Engineer: The target is small ribosomal subunit protein bS6 from unclassified Candidatus Omnitrophota.

Target sequence: MKKYEGLFILKPNLSDEEYGKLTAAVVEVITKNGGKVDGKEEMGTKDLAYPIKKEKKGRYFLVYFTAEPQSITAIERLYKINESVLRAVIFIHEVPA

Starting minibinder: QSPEREVLELIKEYLRGGSIDVERFRRRLNRAINAAAKGSRRRRRRVIDLLEFYAGIPKSPEAIALLEEALARLRALQ

The predicted pose of the binder on its target:
Amino acid sequence: MKKYEGLFILKPNLSDEEYGKLTAAVVEVITKNGGKVDGKEEMGTKDLAYPIKKEKKGRYFLVYFTAEPQSITAIERLYKINESVLRAVIFIHEVPA
Amino acid sequence: QSPEREVLELIKEYLRGGSIDVERFRRRLNRAINAAAKGSRRRRRRVIDLLEFYAGIPKSPEAIALLEEALARLRALQ
């Protein structure tokens, strides 16, 4: 297993309940694919330089997790089909020297 | 430190602090881009992906111009 960072731009203007369900769904994608969430950071809502999926703002969310490298493609695919996830990128947390 | 890590840290600092010191941003970005330009095609792709993540990115025209120049430089090497 390796350590990863997921950086997300989420749909803005959600109620607290809807946002909670969305971040839980983001985490669930990782855990259902055999990963373990090590930490999360709420980064706040920011104006976007250009619209993404017709949204002019985005809510930034960061997840630190451990997962098998072979599961990352499936995880990324699941984020791509979620309309409330405007953009997601996953990076290996430690890059070899 | 890797260029991917440096760019990611720049993104996080922006998200946490909300403002950009353009001189410091220029210096750190240029260091990362110079390192990425010397690296593998895959490393440059990863840095390009991170720079494109700056969609919610600084309102400073100078910082935007630096990001666009960096993207153009790395894309030309691909």
């Amino acid at each position: 297993m390796k350590k990863y960072e997921g950086l997300f731009i989420l749909k803005p203007n959600l109620s607290d309940e809807e946002y909670g369900k969305l971040t839980a769904a983001v985490v669930e994608v990782i855990t259902k694919n055999g990963g373990k969430v090590d930490g999360k950071e709420e980064m706040g809502t920011k104006d976007l330089a250009y619209p993404i999926k017709k949204e002019k703002k985005g809510r930034y969310f960061l997840v630190y997790f451990t997962a098998e490298p072979q599961s990352i493609t499936a995880i990324e695919r699941l984020y791509k089909i979620n309309e409330s996830v405007l953009r997601a990128v996953i990076f290996i947390h430690e890059v070899p020297a | 430190q890797s260029p991917e890590r440096e760019v990611l840290e720049l993104i996080k600092e922006y998200l946490r602090g909300g403002s950009i010191d353009v001189e410091r941003f220029r210096r750190r970005l240029n260091r990362a881009i110079n390192a990425a330009a010397k690296g593998s095609r895959r490393r440059r792709r990863r840095v390009i992906d991170l720079l494109e993540f700056y969609a919610g990115i600084p309102k400073s025209p100078e910082a935007i111009a630096l990001l666009e120049e960096a993207l153009a430089r790395l894309r030309a090497l691909q």

Analyst: The structures and binding effects here are plausible, but all are computed rather than measured.

Engineer: What does tyrosine in place of Phe53 do, in the binder's third helix?

Analyst: The mutant ranks about the same, so the starting design remains our baseline. Either ring lies against the target's Leu7, Ile9, Tyr60, Arg87 and Val89. Tyrosine trades packing against target Phe8 for a hydrogen bond to its backbone, which may just repay the cost of burying a hydroxyl.

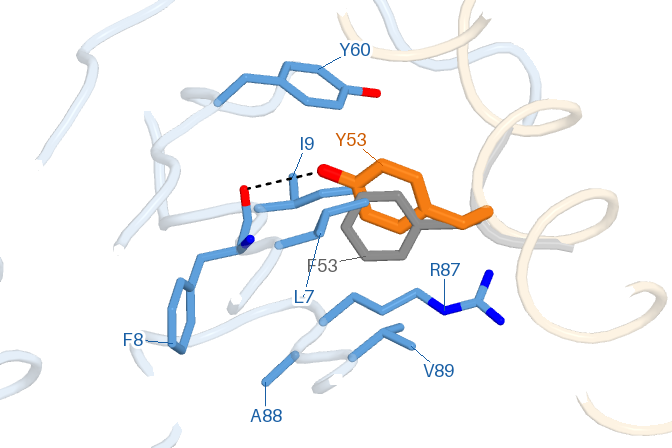
Tyrosine (orange) in place of Phe53 (gray), with target residues including Leu7, Phe8, Ile9 and Tyr60 in blue. Dashes in these pictures mark polar contacts in a single prediction; the description keeps to bonds found in a majority of the models.

Engineer: How about methionine in place of Leu8, in the first helix, with arginine in place of Glu52, in the third?

Analyst: Predicted binding is essentially unchanged, and neither is kept. Leu8 only grazes target Glu5 and Leu7, while methionine settles against Leu7 and Phe91. Arginine bonds to target Arg87 through the backbone, but replaces a salt bridge with neighboring positive charges. A gain and a loss may be cancelling.

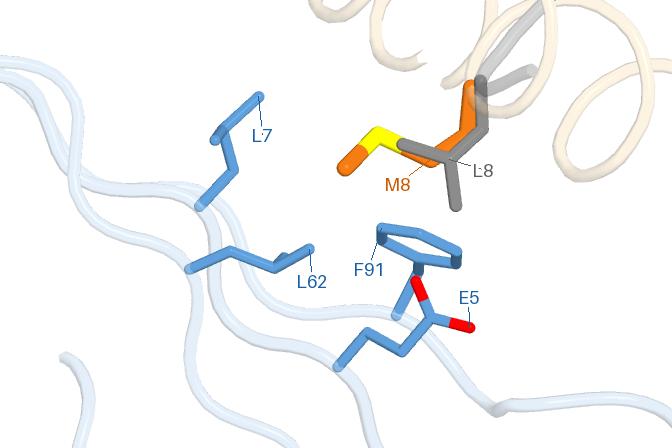
Methionine in place of Leu8, near target Glu5, Leu7, Leu62 and Phe91.

Engineer: And glycine in place of Arg42, in the third helix?

Analyst: That is predicted to boost binding, and it becomes the baseline. Neither residue holds a lasting contact with the target, so the interface doesn't explain the gain.

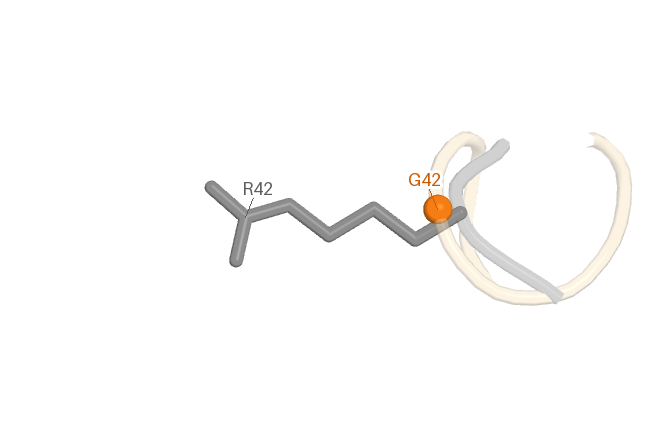
Glycine in place of Arg42, with no target residue close enough to show.

Engineer: What about alanine in place of Leu51, along the same helix?

Analyst: It ranks worse, so leucine stays. Neither side chain engages the target. Some contacts form elsewhere, but binder Gly56 loses its backbone hydrogen bond with target Ala49, and binder Pro58 leaves target Leu48. Leucine may help position the helix end and the following loop.

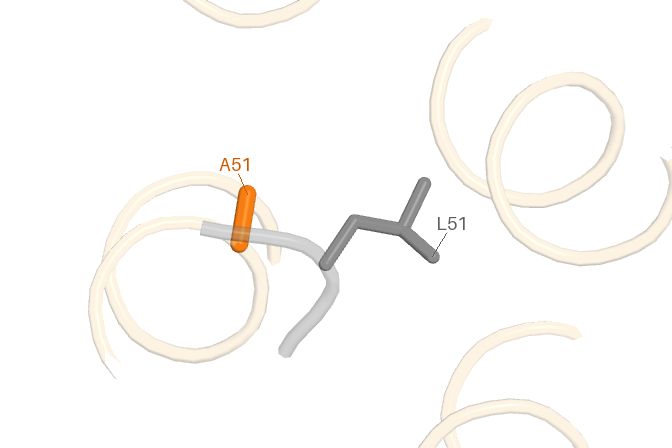
Alanine in place of Leu51, with no target residue nearby.

Engineer: Suppose we put serine in place of Leu8 and alanine in place of Gly56, at the end of the third helix?

Analyst: This mutant ranks far better, and both mutations join the baseline. Serine touches target Phe91 instead of Glu5 and Leu7. Alanine keeps the backbone bond to target Ala49 and adds contact with Tyr50, while binder Leu50 and Phe53 gain contacts with target Val89 and Phe8, respectively. Alanine may steady the helix, and a smaller residue at binder position 8 may allow closer seating, but neither can be credited alone.

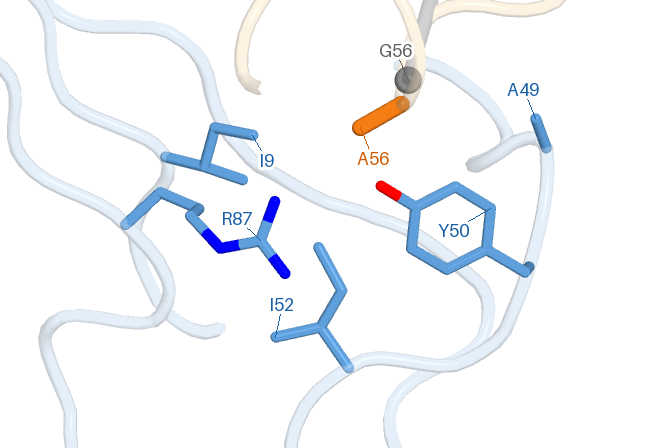
Alanine in place of Gly56, with target Ile9, Ala49, Tyr50, Ile52 and Arg87.

Engineer: What follows from glutamine in place of Arg5, in the first helix, and valine in place of Ile57, in the loop after the third?

Analyst: They are expected to reduce affinity sharply and are dropped. Glutamine retains arginine's contact with target Glu94 and adds a hydrogen bond to its backbone. Valine, however, only skims target Tyr60, where isoleucine rests, and binder Ile11 loses target Leu7. Weaker hydrophobic packing is plausible, though this pair can't separate the causes.

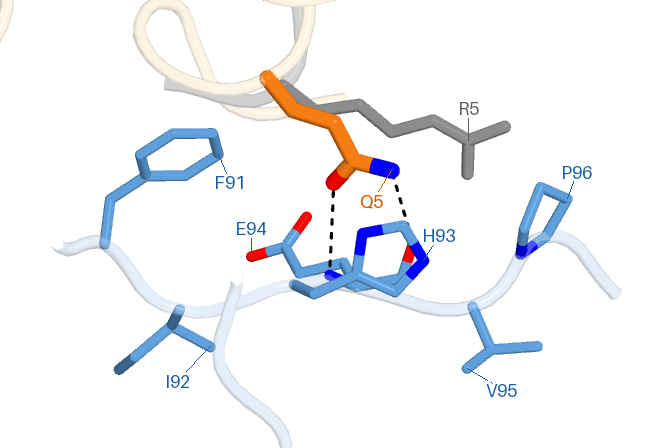
Glutamine in place of Arg5, beside the target stretch from Phe91 to Pro96.

Engineer: How does methionine in place of Arg46 fare, in the third helix?

Analyst: It ranks worse than the baseline. Arginine has no stable target partner here, whereas methionine reaches target Phe91, and binder Arg43 gains a salt bridge to target Glu94. Those added contacts don't account for the decline.

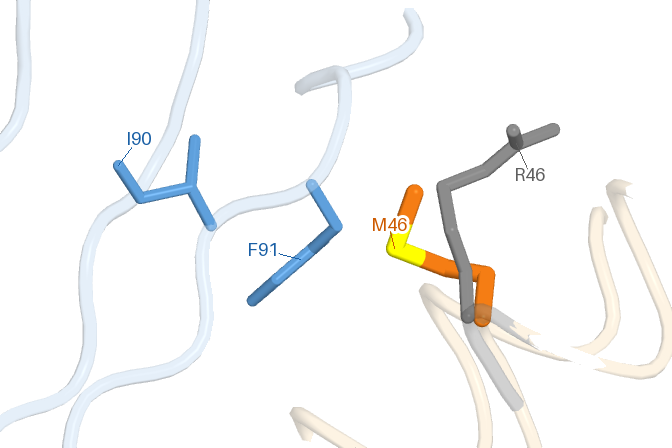
Methionine in place of Arg46, near target Ile90 and Phe91.

Engineer: And glutamine in place of Leu15, in the first helix?

Analyst: That is predicted to diminish binding greatly. Both residues sit among target Met43, Lys46 and Tyr60, but glutamine lacks leucine's backbone hydrogen bond to Lys46, and binder Arg16 slips off Met43. A polar amide probably suits this largely greasy patch poorly.

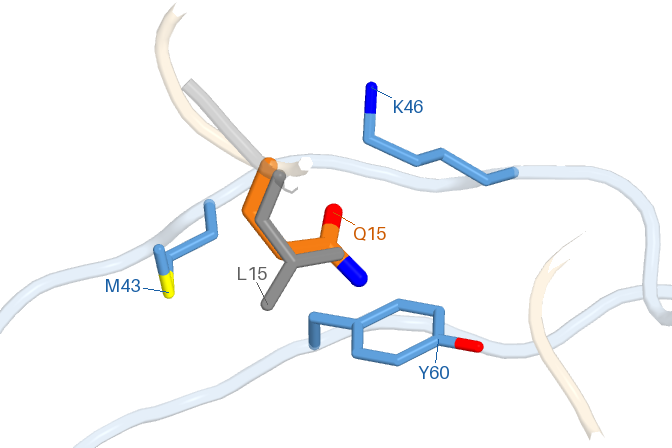
Glutamine in place of Leu15, among target Met43, Lys46 and Tyr60.

Engineer: What happens with alanine in place of Glu52?

Analyst: The mutant ranks worse. In this baseline, glutamate only brushes target Tyr50 and Arg87, and alanine retains just the faint Tyr50 contact. Losing a loose attraction to the positive Arg87 could matter, but the evidence is thin.

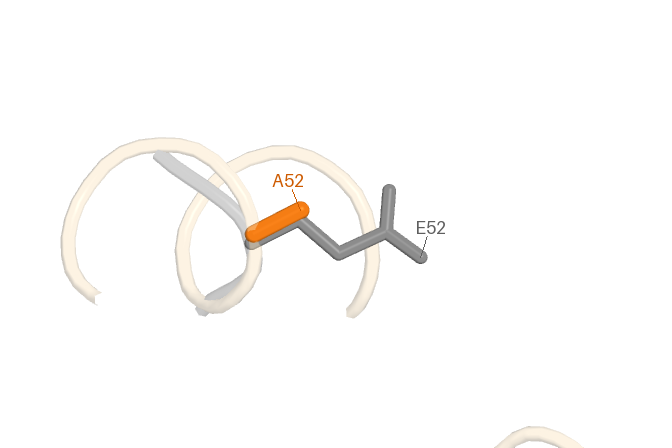
Alanine in place of Glu52, with no target residue near enough to draw.

Engineer: What does valine in place of Ile57 do by itself?

Analyst: It ranks far worse, so it could account for the earlier result with glutamine at binder position 5. Both side chains contact target Tyr60. Valine is one carbon smaller and may cover the ring less snugly, although the unchanged contacts don't explain so large a drop.

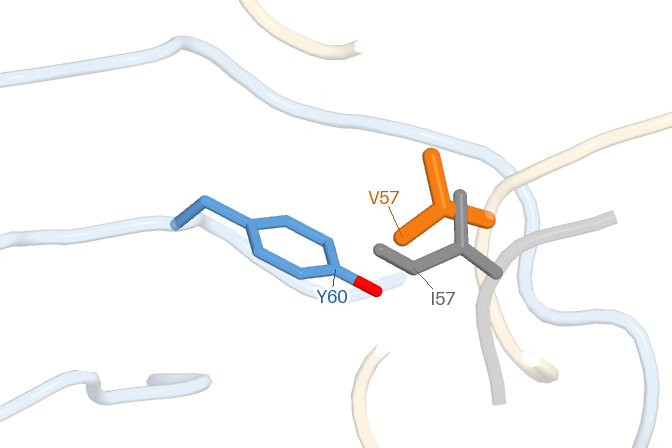
Valine in place of Ile57, next to target Tyr60.

Engineer: How about tryptophan in place of both Leu15 and the third helix's Asp49?

Analyst: A large reduction in affinity is expected. Trp49 touches target Val89, as aspartate does. Trp15 reaches target Gly44 and bonds to the backbone of Met43, but gives up the bond to Lys46. Binder Ile11, Arg16 and Pro58 all lose packing, suggesting that the added bulk unsettles the interface.

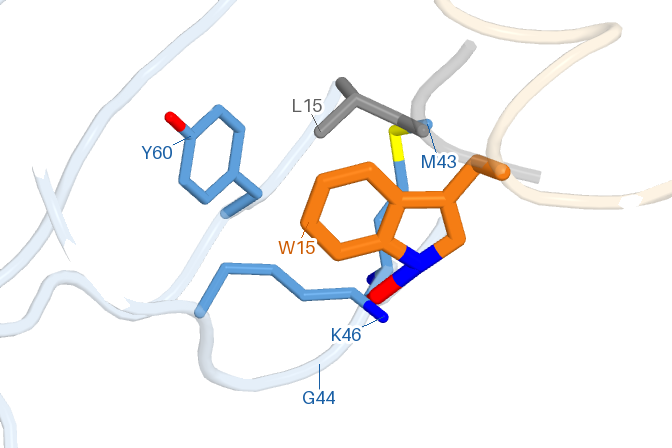
Tryptophan in place of Leu15, with target Met43, Gly44, Lys46 and Tyr60.

Engineer: And alanine in place of Tyr54, in the third helix?

Analyst: This is expected to enhance affinity, and it enters the baseline. Neither residue makes a persistent target contact. Nearby, binder Glu52 gains a backbone hydrogen bond to target Arg87, while binder Ala56 loses target Tyr50. The benefit may come indirectly, through a small shift of the helix.

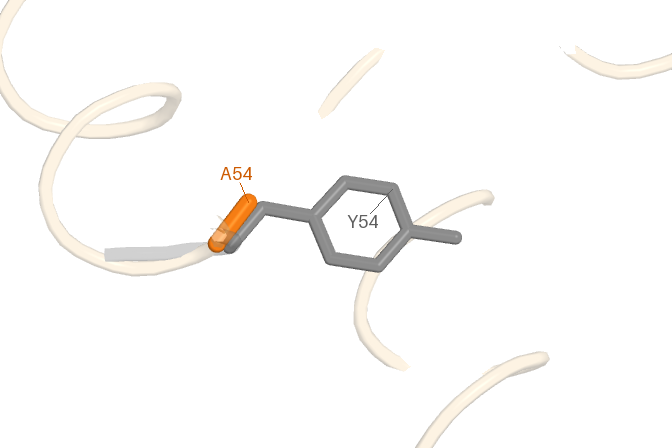
Alanine in place of Tyr54, with no target residue in close range.

Engineer: What about lysine in place of Arg5 with methionine in place of Phe53?

Analyst: Together they rank far worse. Lysine forms a salt bridge with target Glu5 but abandons arginine's hold on Glu94 and Pro96. Methionine keeps most of phenylalanine's neighbors yet misses target Tyr60. A flexible chain may fill that site less well than a ring, though either mutation could be responsible.

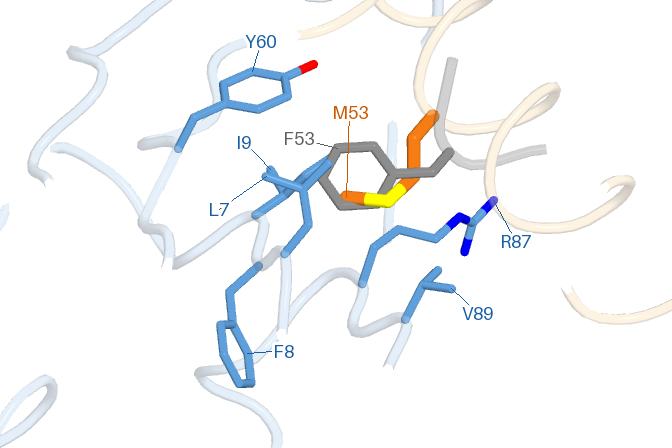
Methionine in place of Phe53, with target Leu7, Phe8, Ile9, Tyr60, Arg87 and Val89.

Engineer: Within the first helix, what about methionine in place of both Glu4 and Leu15?

Analyst: The pair is predicted to diminish binding substantially. Binder position 4 touches target Phe91 either way. Met15 gains target Leu7 but loses Lys46 entirely, including the backbone bond, and binder Lys12 leaves target Leu62. Every replacement for Leu15 so far sacrifices that bond, suggesting that leucine's shape matters as well as its greasiness.

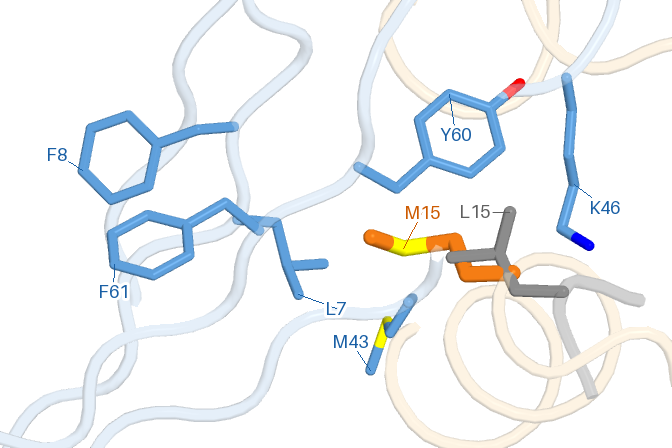
Methionine in place of Leu15, with target residues including Leu7, Met43, Lys46 and Tyr60.

Engineer: What does alanine in place of Ser8 do?

Analyst: It ranks level with the baseline, so serine stays. Both small side chains meet target Phe91, which suggests that the hydroxyl is dispensable.

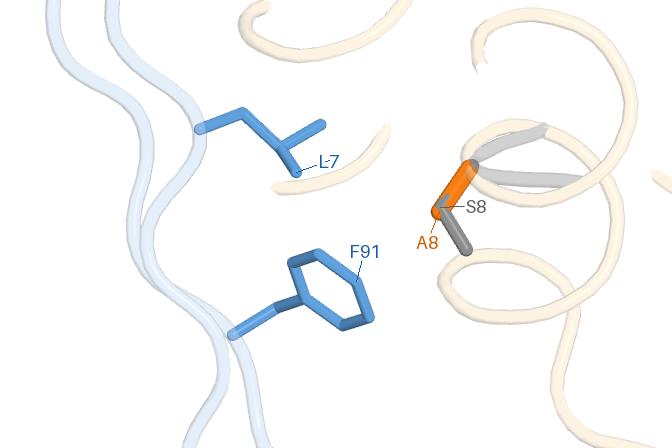
Alanine in place of Ser8, near target Leu7 and Phe91.

Engineer: And isoleucine in place of Phe53 with leucine in place of Ala56?

Analyst: That combination is expected to reduce affinity. Leucine keeps the backbone bond to target Ala49 and reaches Tyr50 and Ile52, but isoleucine loses target Phe8 and Tyr60. Binder Glu52 also loses its bond to target Arg87. The new packing at the edge apparently cannot make up for these losses.

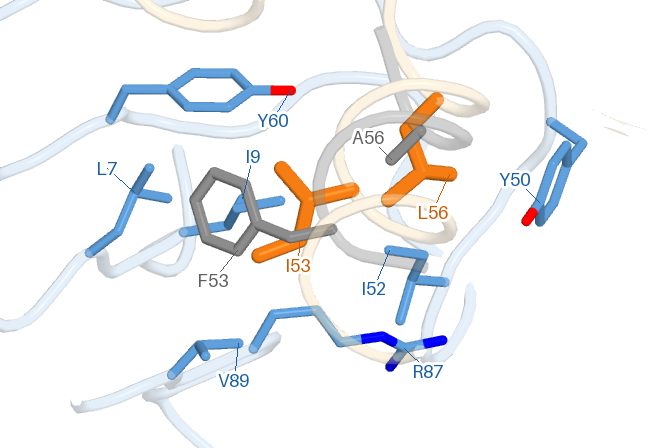
Isoleucine in place of Phe53 and leucine in place of Ala56, with target residues including Ile9, Tyr50, Ile52 and Tyr60.

Engineer: How does tryptophan in place of Arg5 fare alongside leucine in place of Phe53?

Analyst: The mutant ranks far worse. Tryptophan preserves the contacts with target Glu94 and Pro96 but removes a positive charge beside that glutamate. Leucine adds a backbone bond to target Tyr60 while losing Phe8 and Arg87, and binder Glu9 approaches the likewise negative target Glu5. Poorer filling and less favorable charges may both contribute.

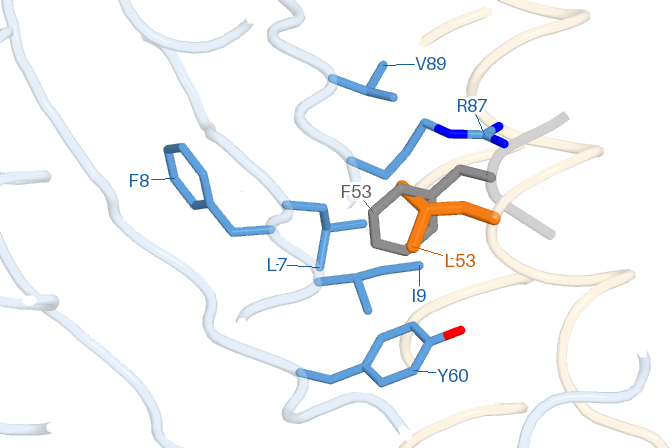
Leucine in place of Phe53, amid target Leu7, Phe8, Ile9, Tyr60, Arg87 and Val89.

Engineer: What about leucine in place of Arg16, in the first helix, with valine in place of Ile57?

Analyst: They are predicted to diminish binding steeply. Leucine stays against target Met43 but cannot form arginine's salt bridge with Glu41, while valine still meets target Tyr60. Since valine alone ranks far worse, the cost of losing the bridge is uncertain.

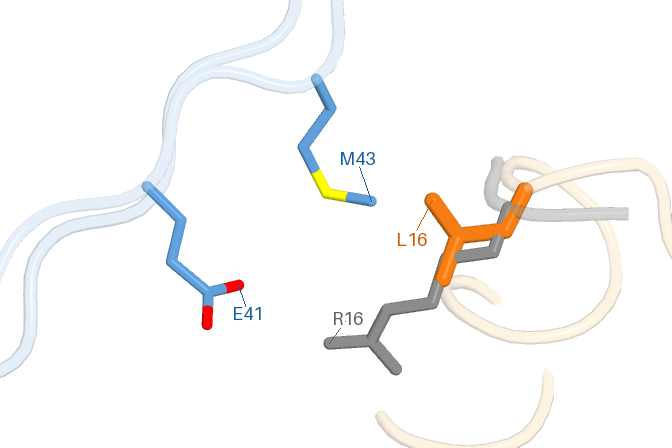
Leucine in place of Arg16, beside target Glu41 and Met43.

Engineer: And tyrosine in place of Glu52?

Analyst: It is expected to reduce affinity greatly. Glutamate's backbone bond to target Arg87 gives way to glancing contacts with Tyr50 and Arg87. Farther off, binder Ser2 loses its hydrogen bonds to target Glu94, and binder Ile11 leaves target Leu7. The bulky, uncharged ring may alter how the whole binder sits.

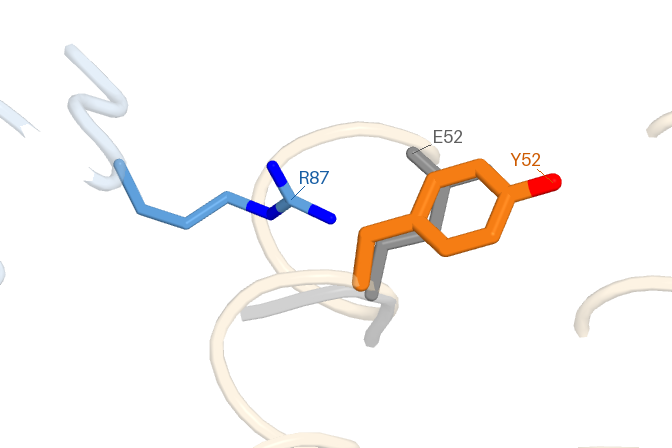
Tyrosine in place of Glu52, near target Arg87.

Engineer: Which design comes out best overall?

Analyst: It is the baseline carrying serine in place of Leu8, glycine in place of Arg42, and alanine in place of both Tyr54 and Gly56. It ranks far better than the start, and its interface is predicted with confidence.

Final sequence: QSPEREVSELIKEYLRGGSIDVERFRRRLNRAINAAAKGSRGRRRRVIDLLEFAAAIPKSPEAIALLEEALARLRALQ

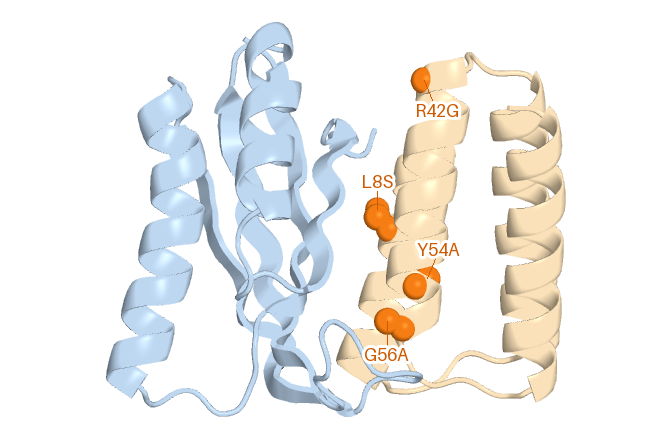
The final complex, with the target pale blue, the binder pale orange and side chains that differ from the start as orange spheres.

Engineer: So what does this target want from a binder?

Analyst: The predictions favor closely fitted hydrophobic side chains around target Tyr60. That means an aromatic ring at binder position 53, also covering target Leu7, Ile9 and Val89; leucine at binder position 15, against target Met43 and Lys46; and isoleucine at binder position 57.

Around that core, the best design pairs binder Lys12 and Arg16 with target Glu5 and Glu41, and binder Ser2 and Arg5 with target Glu94, though their individual contributions are unresolved. Binder position 52, near target Arg87, prefers glutamate to alanine or tyrosine. Serine or alanine at binder position 8 does well together with Ala56. Away from direct contact, the predictions favor Gly42, Arg46, Leu51 and Ala54 on the binder.

They argue against replacing the binder's Leu15 or shortening Ile57, and, from paired mutations only, against removing the ring at position 53. Avoid adding bulk merely to reach more target residues, since extra contacts often come without better predicted binding.